Biochemist: The target is the copper chaperone PCu(A)C from Devosia: MKNLILAALVGGWATTVFGAELPMMLVDDLMVEEAWARVKPDGVEVYLVINNRNLTGVGPLGIEVPGATMTQVVRSDGGTFEPTLPPHAELYMQPGGVRVEATGISVGGKVPVSVSLGEARVTFNARILGAGEPPPDHHDYDHS

The starting antibody Fv, numbered sequentially along each chain, is: VH: QITLKESGPTLVKPTQTLTLTCTFSGFSLSGGGVGVSWIRQPPGKALEWLASIYSRDKKFYNPSLKSRLTVTKDTSKNQVVLTMTNMDPVDTATYYCARMDFEGLDYWGQGTLVTVSS VL: DIQMTQSPSSLSTSVGDRVTITCRASQDIKIFLAWYQQKPGKAPKLLIYDATSLQSGVASRFSGSGSGTDFTFTISSLQPEDVATYFCQQLYTASLTFGQGTKLEIK

Structural biologist: Every binding outcome here, like every structure, is predicted rather than measured.

Biochemist: Does light Phe32→Val bind more tightly or more loosely than the starting design?

Structural biologist: More loosely, by prediction. This CDR-L1 mutation trades an aromatic ring for a small branched side chain, but neither design is placed reliably on the target, so contacts cannot explain the result. The start remains the parent.

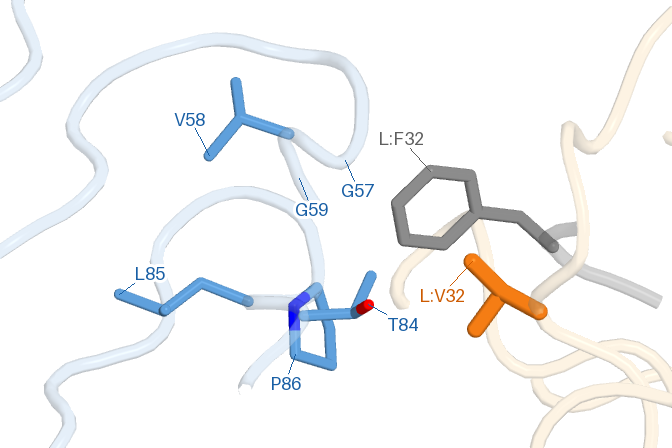
Light Phe32→Val near target Gly57, Val58, Thr84 and Pro86, with the old side chain gray, the new one orange and target residues blue. Each close-up shows one of several predicted models, with close polar atoms joined by dashes; a bond that most other predictions lack is treated as absent in the text.

Biochemist: What happens to binding with heavy Phe60→Trp/light Tyr92→Ile?

Structural biologist: It is expected to go down. One ring grows in CDR-H2 and another disappears from CDR-L3, but with the binding arrangement still uncertain, I cannot blame either.

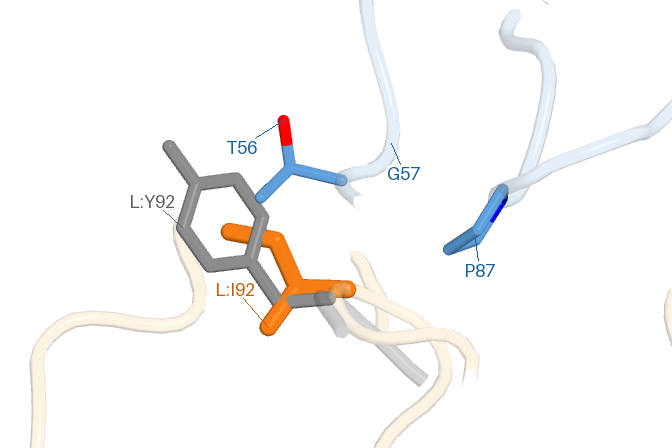
Light Tyr92→Ile near target Thr56, Gly57 and Pro87.

Biochemist: Is it correct that light Phe32→Tyr/Thr93→Met outperforms the parent?

Structural biologist: No, it is predicted to underperform. CDR-L1 gains a hydroxyl and CDR-L3 a longer, nonpolar side chain, again without a dependable structure to interpret.

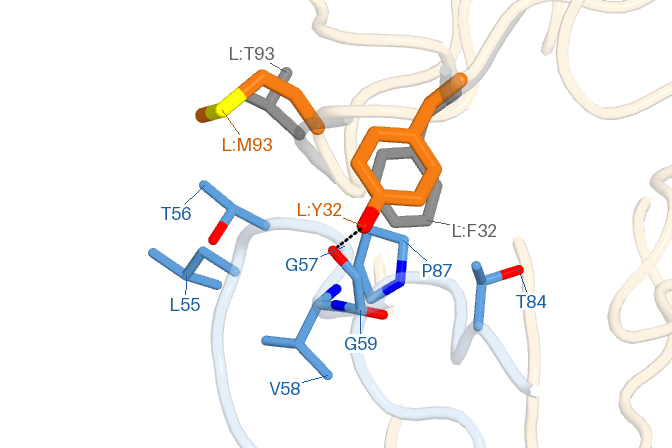
Light Phe32→Tyr/Thr93→Met near target Leu55 through Gly59, Thr84 and Pro87.

Biochemist: Is light Leu96→Phe a stronger binder?

Structural biologist: Yes, far stronger in the prediction. The antibody now settles into a defined position, with this CDR-L3 ring against target Pro87. Aromatic faces pair well with proline rings, which may provide an anchor that leucine could not. This design becomes the parent.

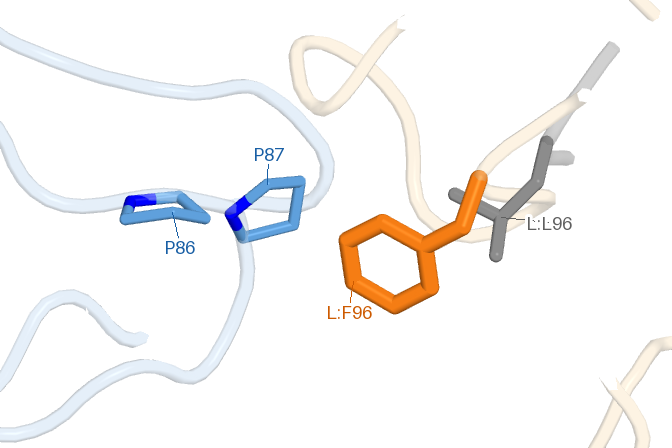
Light Leu96→Phe beside target Pro86 and Pro87.

Biochemist: Estimate whether heavy Arg56→Tyr/light Ser56→Thr improves, impairs or maintains binding.

Structural biologist: It impairs predicted binding. In CDR-H2, heavy Arg56 hydrogen-bonds to the backbone of target His138, whereas tyrosine finds no lasting partner. In CDR-L2, threonine turns a faint contact with target Asp77 into a hydrogen bond. Losing the arginine plausibly outweighs that gain, though the effects are not separated.

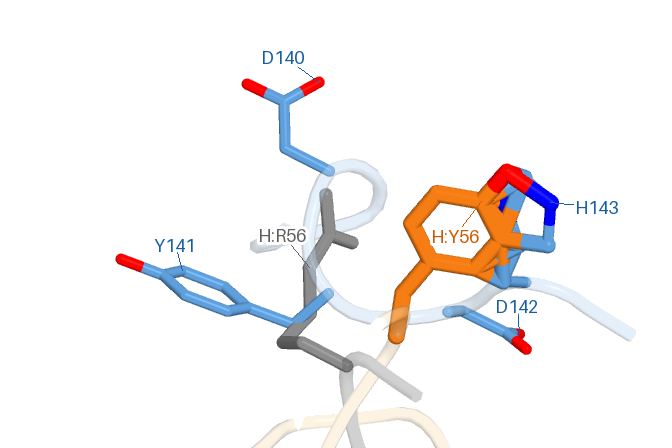
Heavy Arg56→Tyr near target Asp140 through His143, with the old binder laid onto the new pose.

Biochemist: Is binding better after light Phe32→Met, or not?

Structural biologist: Not better; it is computed to be worse. Phenylalanine rests against target Gly57, Val58 and Thr84, and methionine keeps only Gly57. Light Phe96 picks up target Pro86, but heavy Phe102 loses target Phe81 and Val98, and light Tyr49 loses its hydrogen bond to target Arg75. The rigid ring may help seat the wider interface.

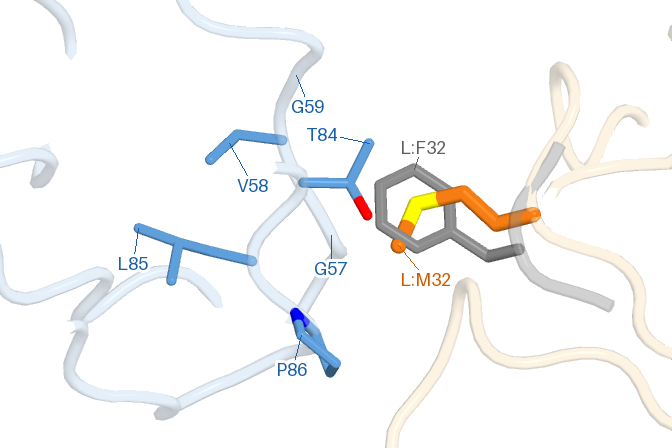
Light Phe32→Met near target Gly57, Val58 and Thr84.

Biochemist: Does heavy Gly35→Ile/light Ala94→Val bind more tightly or more loosely than the parent?

Structural biologist: More tightly, as modelled. In CDR-H1, isoleucine just reaches target Ala89, where glycine had no stable contact. In CDR-L3, alanine only skims target Leu55, Pro87 and His88, while valine sits firmly against Pro87.

Heavy Gly33 also gains a backbone hydrogen bond to target Glu90, and heavy Tyr54 meets target His88, although heavy Lys58 loses hydrogen bonds to target Asn51 and the His88 backbone. The added nonpolar bulk probably fills spare room. Both mutations enter the parent, with neither credited alone.

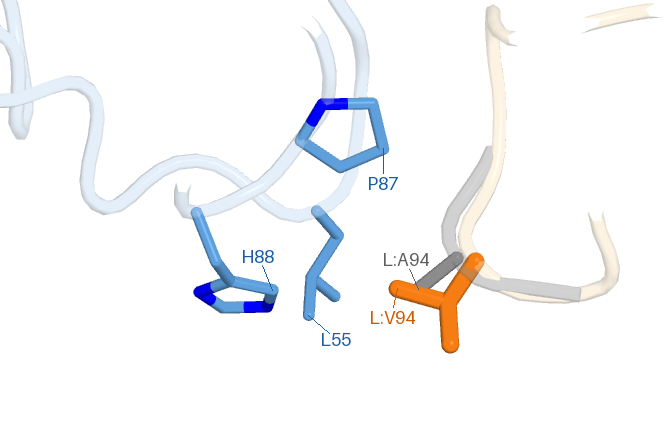
Light Ala94→Val beside target Leu55, Pro87 and His88.

Biochemist: What happens with light Ile31→Val/Leu91→Tyr?

Structural biologist: Predicted binding goes down. In CDR-L1, isoleucine grazes target Pro60 and Thr84, and valine only Thr84. In CDR-L3, tyrosine presses on target Pro86, where leucine brushed Pro86 and Pro87. Heavy Phe60 gains target Leu55 and light Phe32 gains target Pro86, but light Phe96 loses its hold on target Pro87. The larger side chain may be displacing that anchor.

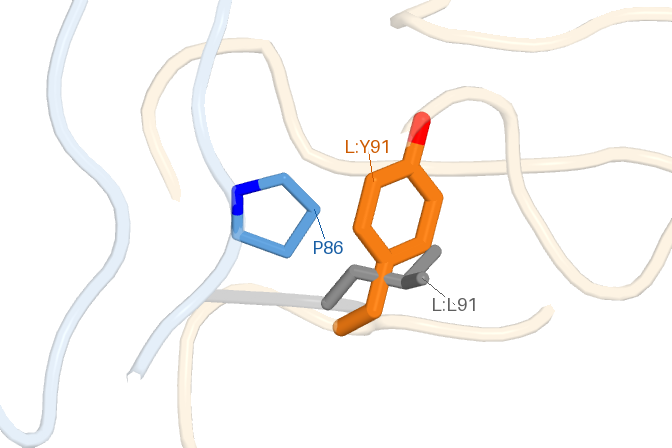
Light Leu91→Tyr beside target Pro86.

Biochemist: Is it fair to say heavy Tyr54→Ser/Phe102→Tyr outperforms the parent?

Structural biologist: Yes, it is predicted to. Serine in CDR-H2 gives up the ring's packing against target His88 and Ala89, while tyrosine in CDR-H3 keeps phenylalanine's contacts with target Phe81, Leu91 and Val98. Heavy Lys58 now lies against target His88, and light Ile31 against target Thr84. The smaller serine may let its neighbours settle, but the contacts do not show which mutation helps. Both are carried forward.

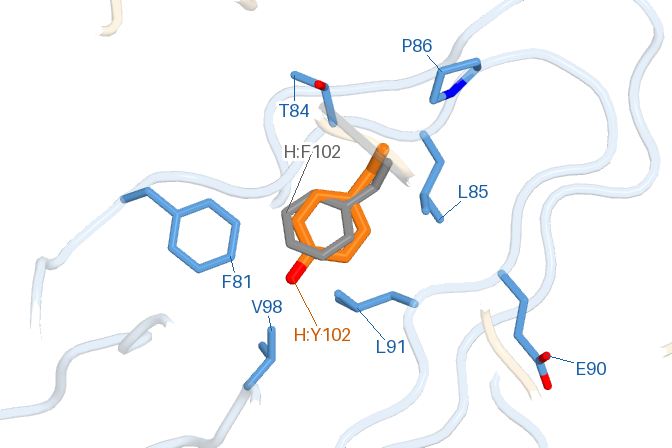
Heavy Phe102→Tyr near target Phe81, Leu91 and Val98.

Biochemist: Is light Tyr92→Thr a stronger binder?

Structural biologist: No, it is predicted to be much weaker. The backbone hydrogen bond to target Gly57 survives, but the ring's packing against target Thr56 and Gly57 is gone. Threonine seems too short to cover that stretch of loop.

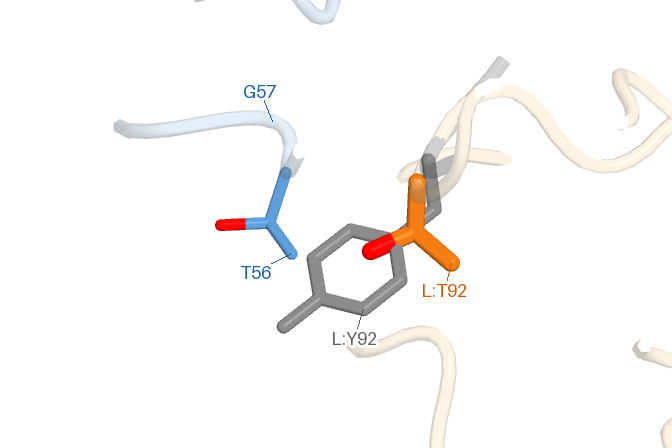
Light Tyr92→Thr beside target Thr56 and Gly57.

Biochemist: Would heavy Gly32→Phe/light Thr93→Arg improve, impair or maintain binding?

Structural biologist: It is expected to impair it. In CDR-H1, glycine lightly touches target Glu90 and Tyr92, and phenylalanine packs against that tyrosine. In CDR-L3, arginine keeps threonine's marginal contacts with target Leu55, Thr56 and Pro87, but neighbouring light Val94 loses its packing with target Pro87. That loss may cost more than the new ring adds.

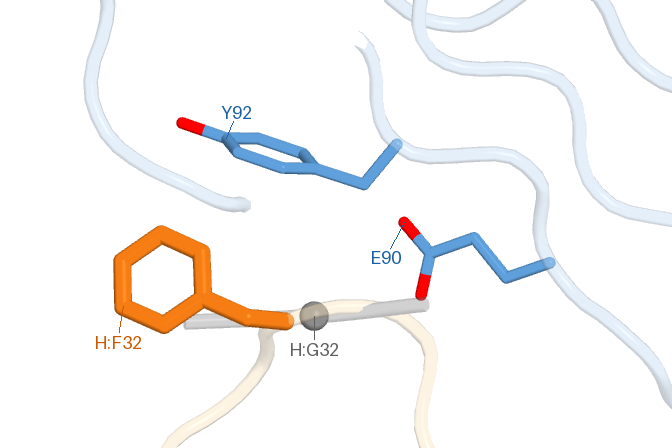
Heavy Gly32→Phe beside target Glu90 and Tyr92.

Biochemist: Is binding better after light Phe32→Tyr alone, on the present parent?

Structural biologist: No, it is computed to be far worse. Phenylalanine fits against target Gly57, Val58, Thr84 and Pro86, whereas with tyrosine the antibody has no reliable placement. Only a hydroxyl is added, so I infer that the site lacks either room or a polar partner for it.

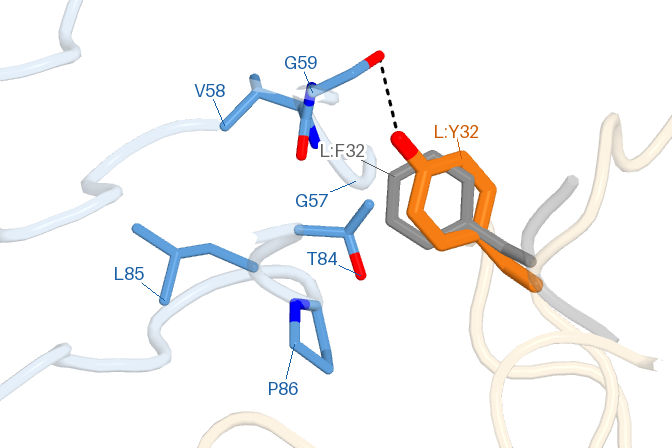
Light Phe32→Tyr near target Gly57, Val58, Thr84 and Pro86.

Biochemist: Does heavy Gly31→Lys/light Phe32→Arg bind more tightly or more loosely?

Structural biologist: Far more loosely, by prediction. In the parent, heavy Gly31 in CDR-H1 only grazes target Tyr92 and His138, while light Phe32 bridges two target loops. With both mutations the whole arrangement becomes uncertain. Putting a charge in the ring's place is the likelier cause, given the other replacements there, but lysine may contribute.

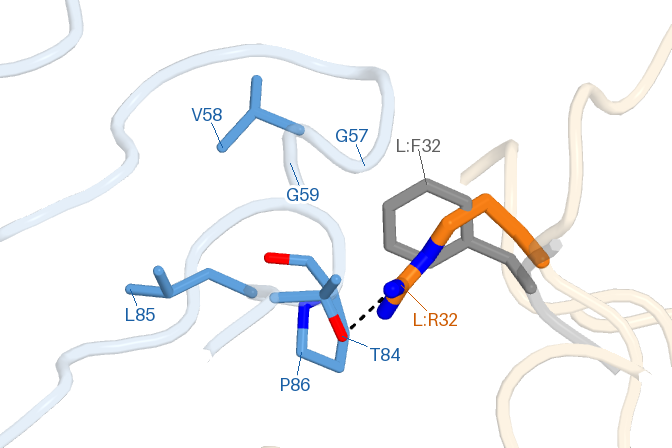
Light Phe32→Arg near target Gly57, Val58, Thr84 and Pro86.

Biochemist: What happens with heavy Gly31→Asn?

Structural biologist: Predicted binding stays about the same, and the parent is kept. Asparagine retains the glancing contact with target Tyr92 and drops the one with target His138, suggesting a peripheral position that tolerates a small polar group.

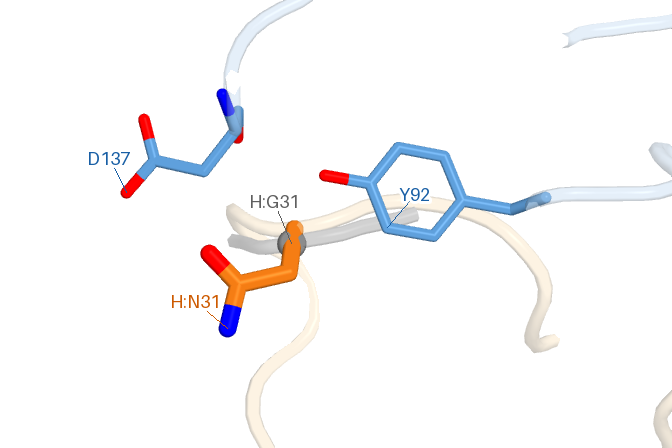
Heavy Gly31→Asn near target Tyr92 and Asp137.

Biochemist: Is it correct that heavy Gly31→Ile/light Tyr92→Arg outperforms the parent?

Structural biologist: No, it underperforms in the prediction. Isoleucine replaces glycine's faint contacts with packing against target Tyr92 and His139. Arginine keeps the backbone hydrogen bond to target Gly57 and adds another to that backbone, but loses the ring's packing on target Thr56 and Gly57. As with threonine, the missing ring probably matters, though this pair does not isolate it.

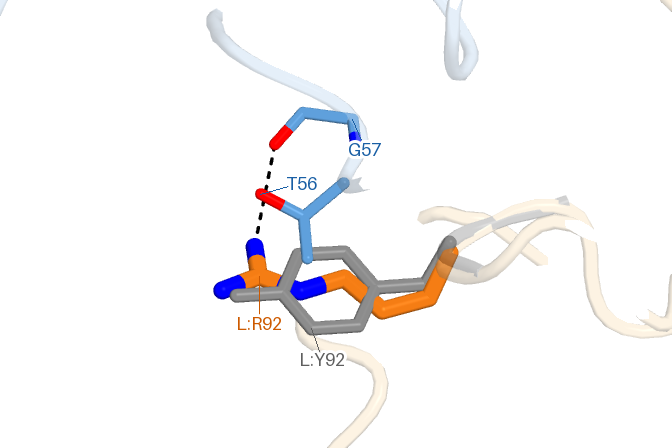
Light Tyr92→Arg beside target Thr56 and Gly57.

Biochemist: Which design ranks highest overall?

Structural biologist: The one combining heavy Gly35→Ile/Tyr54→Ser/Phe102→Tyr with light Ala94→Val/Leu96→Phe, predicted to bind far better than the start: VH: QITLKESGPTLVKPTQTLTLTCTFSGFSLSGGGVIVSWIRQPPGKALEWLASISSRDKKFYNPSLKSRLTVTKDTSKNQVVLTMTNMDPVDTATYYCARMDYEGLDYWGQGTLVTVSS VL: DIQMTQSPSSLSTSVGDRVTITCRASQDIKIFLAWYQQKPGKAPKLLIYDATSLQSGVASRFSGSGSGTDFTFTISSLQPEDVATYFCQQLYTVSFTFGQGTKLEIK

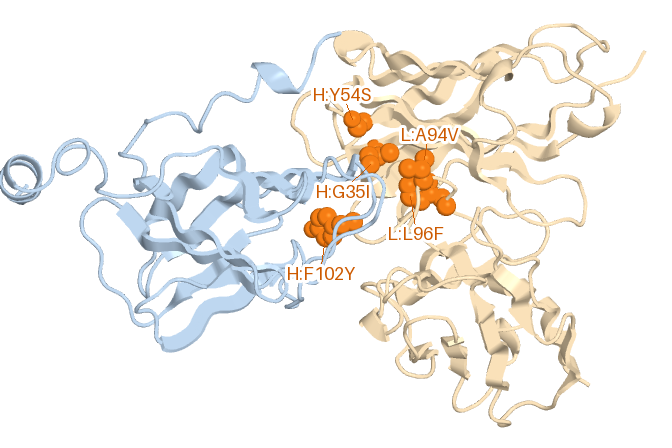
The whole final complex, with the target pale blue, the binder pale orange and side chains that differ from the start as orange spheres.

Biochemist: What does this target want from a binder?

Structural biologist: The predictions favor light-chain aromatic rings laid against two target loops: light Phe96 on target Pro87, light Tyr92 over target Thr56 and Gly57, and light Phe32 spanning target Gly57, Val58, Thr84 and Pro86. Single mutations support all three.

With less direct evidence, they favor branched nonpolar side chains at light 94 and heavy 35, and a ring at heavy 102 against target Phe81, Leu91 and Val98. Polar contacts complete the final model: heavy Arg56 forms salt bridges with target Glu33 and Glu90, while light Tyr49, Asp50 and Ser56 hydrogen-bond to target Arg75, Thr84 and Asp77, respectively.

They disfavor smaller, flexible or more polar replacements for light Phe32, removing the ring at light 92, and added bulk that comes at the expense of packing on target Pro87.